# Substitutions in a minibinder against a YwpF-like protein

The starting design is a 92-residue minibinder that lays its strands across a largely strand-built face of its target, a YwpF-like protein from the Terrabacteria group. All structures and changes in binding described here are computed, not measured.

Target sequence: MKTFKLISLQIVDGTDLIDIELDDGLIINKEDEKNTWLLEAYTDKSYYEFFQKLADQNKEVLVQAVITKKENDPAAFETAVHSVKQLETKMSVLLQGTLKRTKKDYAELLLGSLLQSGLSGDELLNEFKEKMQSRPKIPASKKL

Starting design: ELELLALTDAEARLRIRVDGHEIDVTVPLDRPLYDDDDLSVYRVVVPDPDPANAGKYVPLSLFIDYVGRRVIVRIKGQTLVARFDANGNPLN

The predicted pose of the binder on its target:
Amino acid sequence: MKTFKLISLQIVDGTDLIDIELDDGLIINKEDEKNTWLLEAYTDKSYYEFFQKLADQNKEVLVQAVITKKENDPAAFETAVHSVKQLETKMSVLLQGTLKRTKKDYAELLLGSLLQSGLSGDELLNEFKEKMQSRPKIPASKKL
Amino acid sequence: ELELLALTDAEARLRIRVDGHEIDVTVPLDRPLYDDDDLSVYRVVVPDPDPANAGKYVPLSLFIDYVGRRVIVRIKGQTLVARFDANGNPLN
């Protein structure tokens, strides 16, 4: 088992790229036979309904995370919401999933997400190009 | 610095020293964020050990690695480790 600091987290939700403002975050590689990864985000409780909706829909969640150092390239994970917990003014969400090792794997997942949101033809192509080019960066002053 | 004081089915008791300040914490083990045979994960808030921040709270993550027989704590940006034996007894 290896643990890493979660520096930034972005969620692909249909056509939206949602930056999650973290107070703290954690990534765990279980190093198990199923190659399980756990991503935990500690946030303001205003995110509760967002994550609870994803959990209730039993929806696959494509995320991008910067791990350990803000200078690192984002890694992509295909996840599901495992648990959501309120802690007075804050909350914690735990995502469980698998690391996508290549840009090809990420591109295939992104395309699938856009198709599920109902995009086709030129709309699909334009959104795919934009999301592939606009992979987000964390504002350093807000996350450190 | 981390000292595991006790590990039972119901709680983990921890002695934590961060930035020269010490606090004892009891983490209830009844509501994990994640729990399987290999690993359990907990998130709680605890009083900041620094007296200058009295009345303030900080997040604490607790990992119980049953395969490696270690307790891992993340608090105030630091990662701290303590170990236990096959029976759950601390090996500080």

Binder L33 and Y34 cover a patch that includes target L38, H82, S92 and L94, while binder F63 and R74 meet target L26. Salt bridges join binder D36 to target K30, and binder R43 to target D24 and E40. Each round alters the binder and is compared with the running best, initially the starting design.

## Round 1: R43V

Binder R43 lies against target D24 and Y42 and forms salt bridges with D24 and E40. Replacing it with valine is predicted to be harmless, and the running best stands. V43 touches target S92 and makes a backbone hydrogen bond to target K85, which may help offset the lost charge pairs.

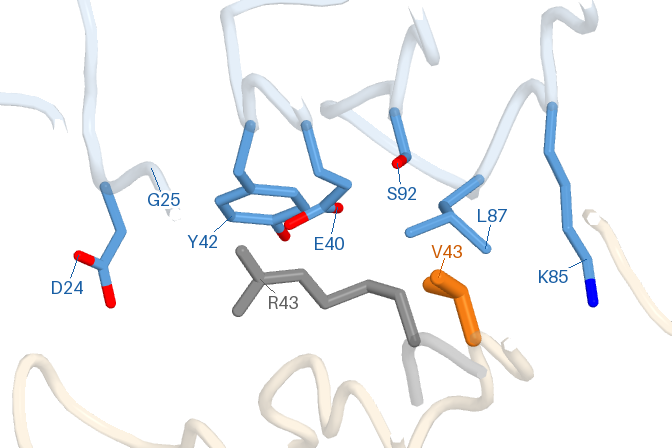
R43V, with the old side chain in gray, the new one in orange, and target residues including D24, E40, K85 and S92 in blue. Dashes in these pictures mark polar contacts in a single prediction; only those that persist from model to model count as bonds in the text.

## Round 2: Y34N

Binder Y34 hydrogen-bonds to target K30 and rests against K30, L38, H82 and L94. Asparagine here is strongly disfavored by the calculation and is dropped. The variant cannot be placed reliably on the target, probably because a short polar side chain cannot cover this partly hydrophobic patch.

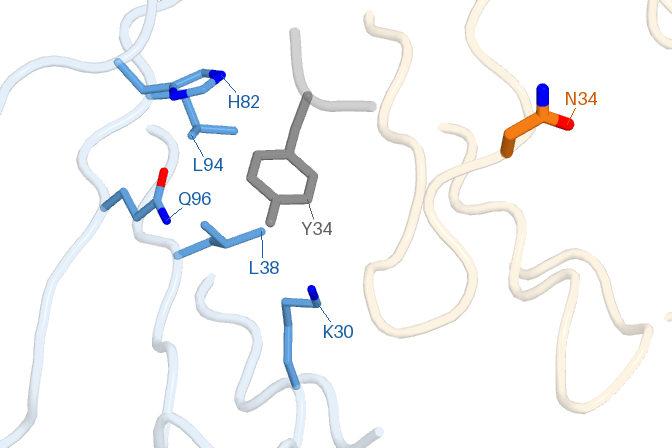
Y34N laid onto the earlier design's pose, with target K30, L38, H82 and L94.

## Round 3: D36L

Leucine replaces binder D36, a salt-bridge partner of target K30. The predicted effect is negative, so aspartate stays. L36 reaches target L38 and H82, but the salt bridge goes, as do hydrogen bonds from binder Y34 to target K30 and from binder L33 to target S83. The new contacts apparently fail to repay these losses.

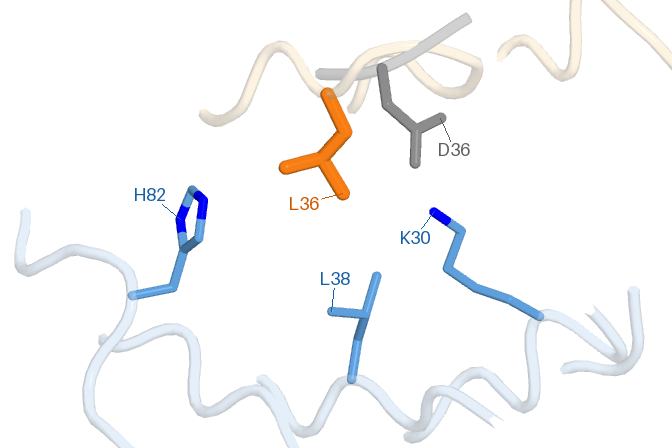
D36L beside target K30, L38 and H82.

## Round 4: L33H and V41M

Binder L33 contacts target E40, K85 and S92, with a backbone hydrogen bond to S83, while binder V41 only grazes target I28. The pair comes out level in the prediction and is not adopted. H33 hydrogen-bonds to target S83 and S92, and M41 reaches target E40 and L94. Their separate effects are unknown.

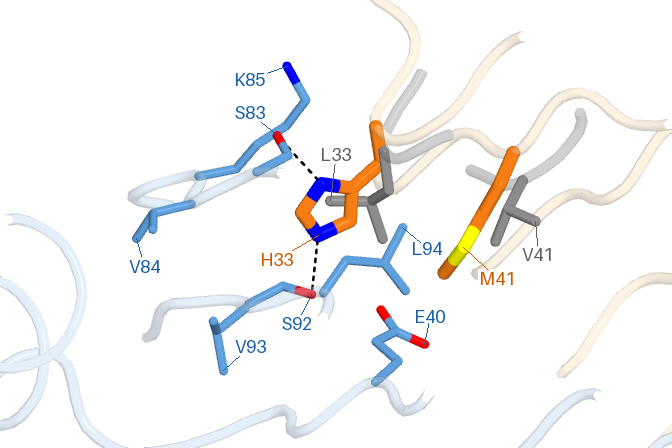
L33H and V41M among target E40, S83, S92 and L94.

## Round 5: R74E

Binder R74, which leans on target L26, becomes glutamate. This is predicted to destabilize the complex severely, and arginine is retained. No dependable binding pose emerges. The position may need a long or positive side chain, though the contact with target L26 alone does not explain so large an effect.

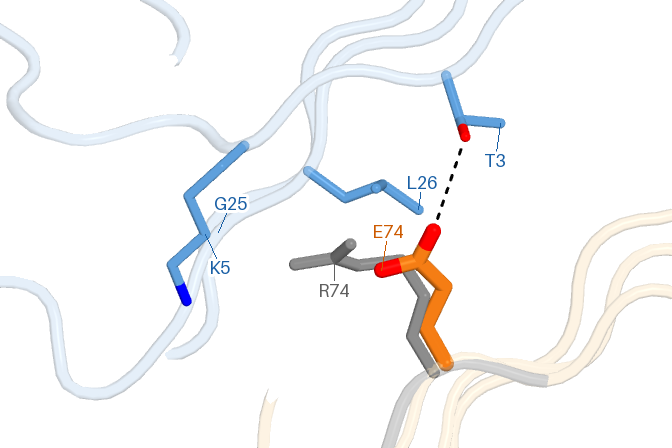
R74E near target T3, K5 and L26.

## Round 6: Y34L

Leucine takes the place of binder Y34, whose ring sits against target K30, L38, H82 and L94. The variant comes out behind in the prediction and is set aside. Its placement is uncertain. The loss is milder than with asparagine, suggesting that hydrophobic bulk does part of the tyrosine's job.

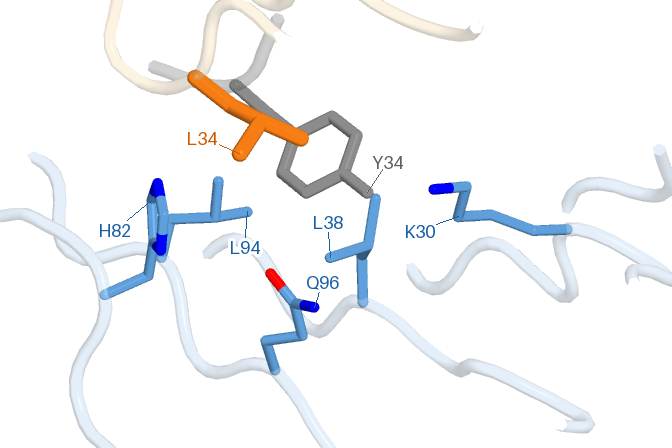
Y34L with target K30, L38, H82 and L94.

## Round 7: L39W

Binder L39 sits among target M1, I28 and K30. Tryptophan is predicted to be harmful here, leaving the running best unchanged. The calculation settles on no trustworthy arrangement, so crowding by the large ring is only a possible cause.

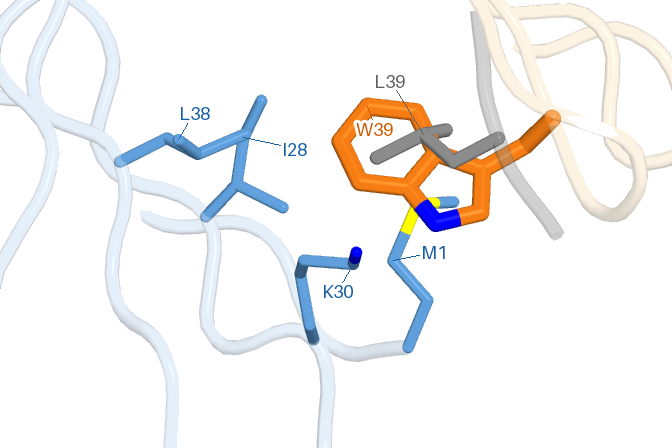
L39W near target M1, I28 and K30.

## Round 8: Y34A

Alanine removes the ring and hydroxyl through which binder Y34 meets target K30, L38, H82 and L94. The predicted effect is strongly negative, and tyrosine remains. Although the pose is unresolved, the results with alanine, asparagine and leucine together imply a need for a large side chain, probably an aromatic one.

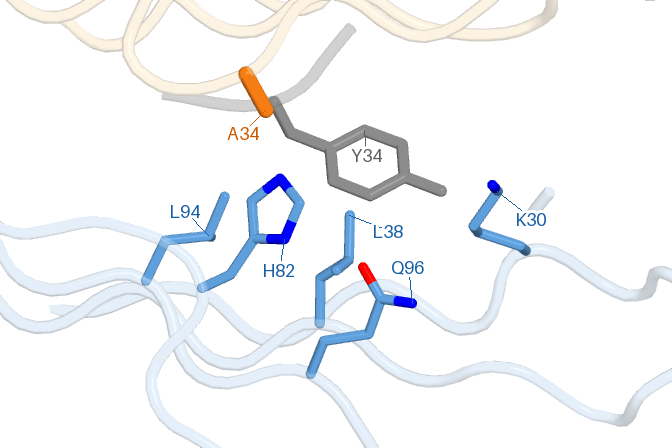
Y34A beside target K30, L38, H82 and L94.

## Round 9: V45E

Binder V45 makes only glancing contact with target Y42. Glutamate is strongly favored by the calculation, and this variant becomes the running best. E45 hydrogen-bonds to target Y42 and T89 and to the backbone of target E88, T89 and K90, while also lying against L87. Backbone amides are good partners for a carboxylate, so the gain likely comes from gripping this target loop.

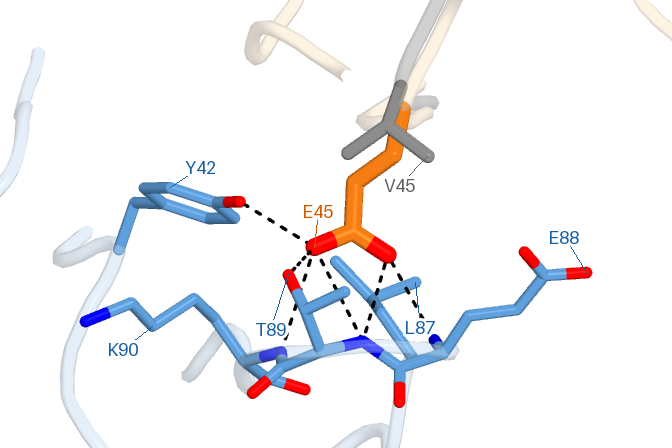
V45E with target Y42, L87, E88, T89 and K90.

## Round 10: P59K

Lysine replaces binder P59, which rests on target Y42. The substitution is predicted to destabilize the complex and is not kept. K59 forms a salt bridge with target D24, but binder R43 loses its packing against target D24 and S92. The two positive side chains may compete for the same acidic partner.

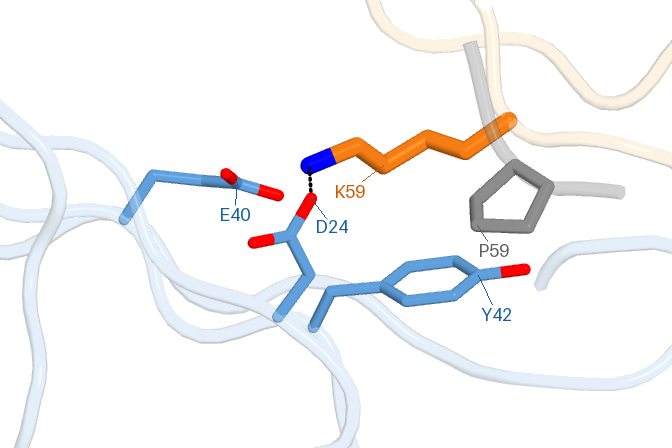
P59K near target D24, E40 and Y42.

## Round 11: R31S

Binder R31, in a loop, makes a backbone hydrogen bond to target K85 while bringing a like charge close to it. Serine is neutral in the prediction and is not carried forward. S31 keeps the backbone bond and adds a side-chain hydrogen bond to the same lysine. Any repulsion involving the arginine seems to cost little.

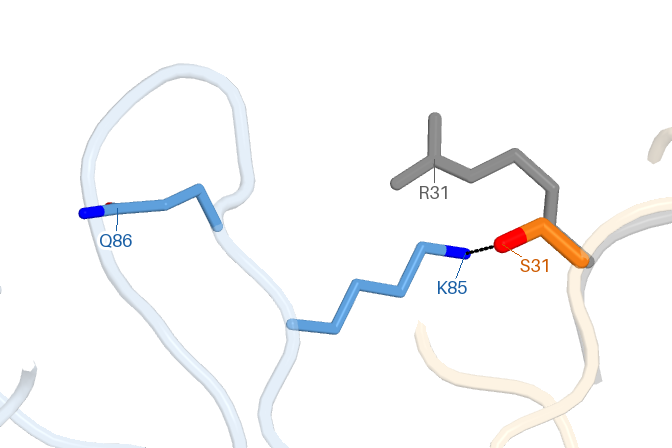
R31S beside target K85 and Q86.

## Round 12: R70K

In the running best, binder R70 only brushes target M1. Lysine leaves predicted binding essentially unchanged, so arginine stays. K70 has no persistent contact with the target, consistent with a peripheral position.

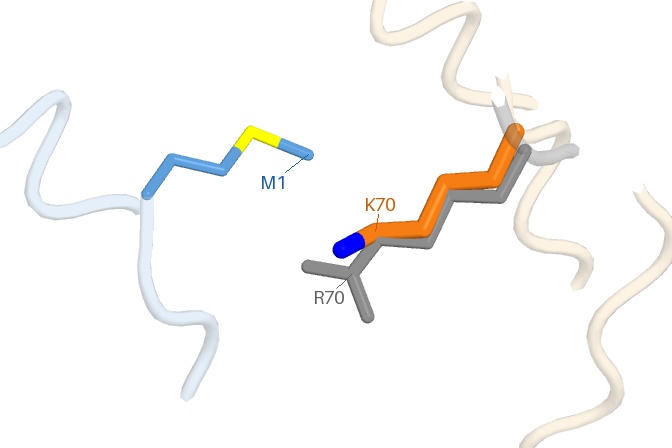
R70K with target M1.

## Round 13: L33F and L39K

Binder L33 now contacts target E40, K85, S92 and L94 alongside its backbone bond to S83, and binder L39 touches target M1. Together the substitutions come out far behind in the prediction and are discarded. F33 keeps these contacts except target E40, K39 merely skims target K30, and binder E45 loses its bond to the backbone of target K90. Repulsion between the lysines or the bulk of the ring could be responsible, but neither is isolated.

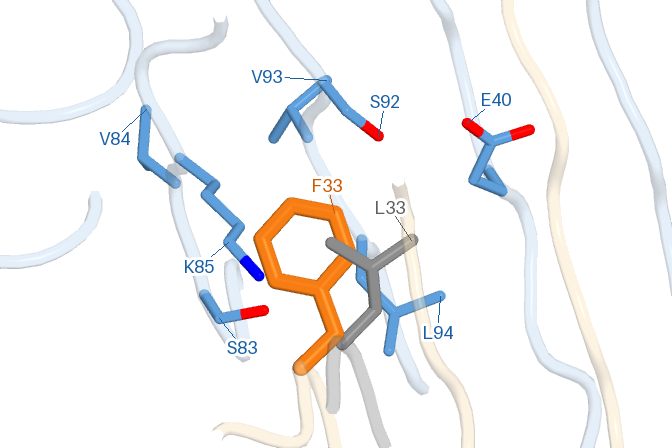
L33F among target E40, S83, K85, S92 and L94.

## Round 14: L33V and Y34E

Binder L33 engages target E40, S83, K85, S92 and L94, and its neighbor Y34 covers target K30, L38, H82 and L94. Changing both is predicted to be very harmful, and the running best holds. No reliable complex is obtained. Losing the tyrosine could suffice, given earlier rounds, although the valine may contribute.

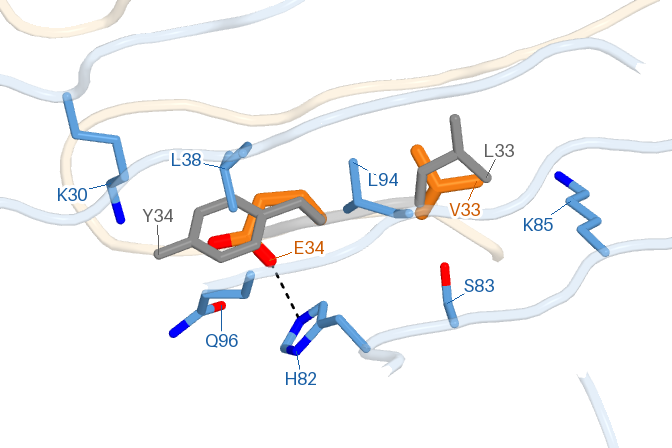
L33V and Y34E with target K30, L38, H82, K85 and L94.

## Round 15: E1G and D65V

Binder E1 has no lasting target contact, and binder D65 scarcely reaches target M1. The predicted effect of the pair is positive, so both enter the running best. G1 remains uninvolved, V65 settles against target M1, and binder D38 gains a salt bridge with target K30. A nonpolar neighbor plausibly suits methionine better than a carboxylate does, but neither substitution can be credited alone.

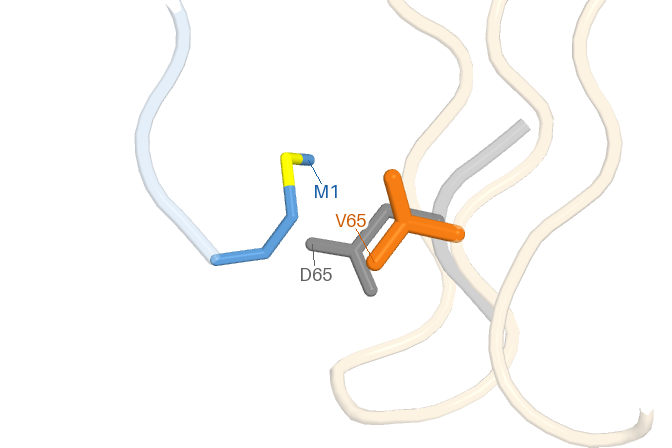
D65V beside target M1.

## Round 16: F63V

Binder F63 spans target T3, L26 and I28. Valine is predicted to be helpful and joins the running best. Of these partners, V63 keeps only I28, while binder D38 and L39 close in on target K30 and binder V41 meets target L94. The smaller, strand-favoring side chain may let the surrounding surfaces fit more closely.

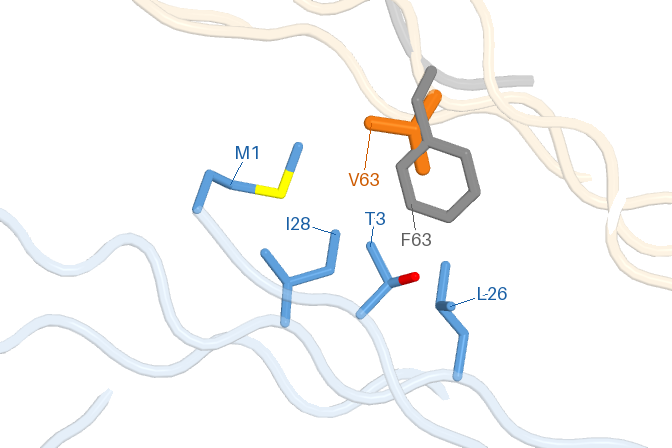
F63V with target M1, T3, L26 and I28.

## Round 17: I72Q

Binder I72 lies just within reach of target M1 and T3. The calculation shows no clear preference for glutamine, which is not adopted. Q72 hydrogen-bonds to target T3, but binder R74 loses its own bonds to that residue and its contact with target F4. One interaction appears to be traded for another.

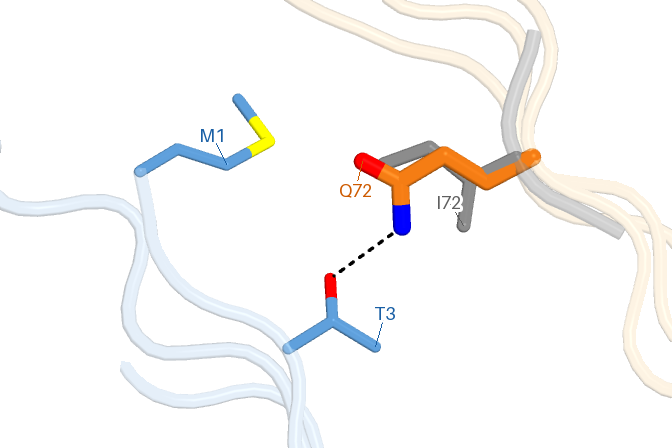
I72Q near target M1 and T3.

## Round 18: R31E and P59Y

Binder R31 holds its positive charge near target K85, and binder P59 contacts target D24 and Y42. The combination is predicted to be harmless, and the running best is unchanged. E31 makes a backbone hydrogen bond to target K85, while Y59 keeps the proline's partners and bonds to the backbone of target D23. The contacts do not explain why no gain follows.

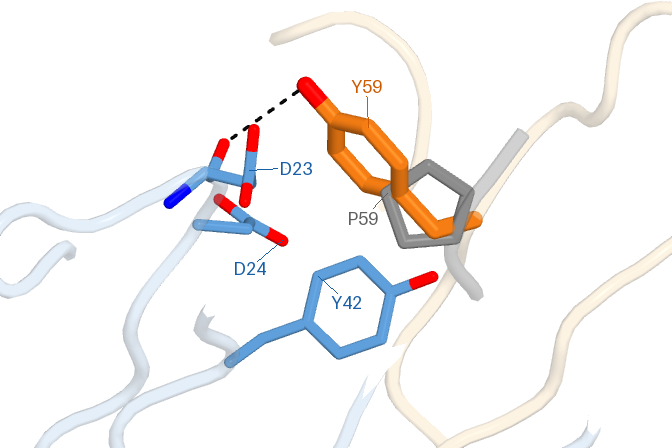
P59Y beside target D23, D24 and Y42.

## Round 19: R31S and R74K

Binder R31 sits near target K85, while binder R74 hydrogen-bonds to the side chain and backbone of target T3 and lies along T3, F4 and L26. The pair ties with the running best in the prediction and is not taken up. S31 hydrogen-bonds to target K85, and K74 keeps a bond to target T3 and contact with L26. Lysine thus seems to preserve much of the arginine's role, at least in this pairing.

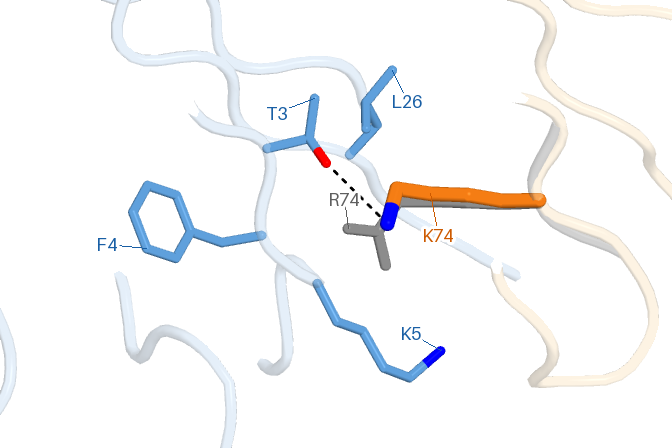
R74K with target T3, F4, K5 and L26.

## The final design

The overall best is the design from round 16, carrying E1G, V45E, F63V and D65V. It comes out far ahead of the start in the prediction, and its interface is modelled with confidence.

Final sequence: GLELLALTDAEARLRIRVDGHEIDVTVPLDRPLYDDDDLSVYRVEVPDPDPANAGKYVPLSLVIVYVGRRVIVRIKGQTLVARFDANGNPLN

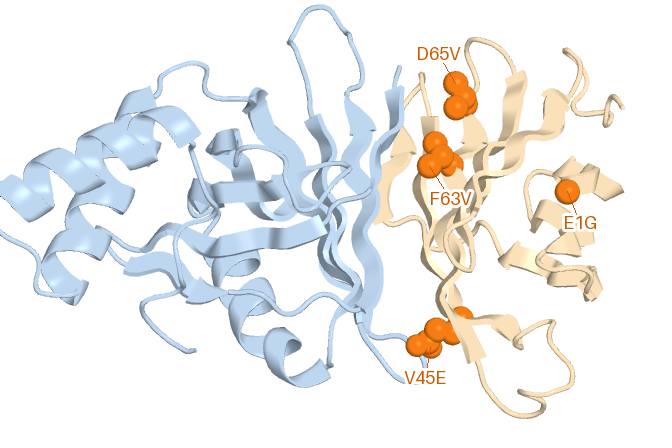
The final complex, with the target in pale blue, the binder in pale orange, and side chains that differ from the start as orange spheres.

## What this target wants from a binder

The predictions favor tyrosine at binder position 34, covering target L38, H82 and L94, and glutamate at binder position 45, hydrogen-bonding to target Y42 and the loop from E88 to K90. They also favor aspartate at binder position 36, opposite target K30, and a long positive side chain at binder position 74, beside target T3 and L26.

Around these, modest nonpolar side chains fare well. Valine is preferred to phenylalanine at binder position 63, leucines serve at 33 and 39, and valine at 65 is favored in combination with E1G. Binder positions 31, 43, 70 and 72 tolerate the replacements tried.

The calculations argue against shrinking binder Y34, reversing the charge of R74, exchanging D36 for leucine, or placing tryptophan at 39 or lysine at 59. They also disfavor L33F combined with L39K. An added hydrogen bond or salt bridge does not by itself improve predicted binding, particularly when a neighboring residue gives up contacts in return.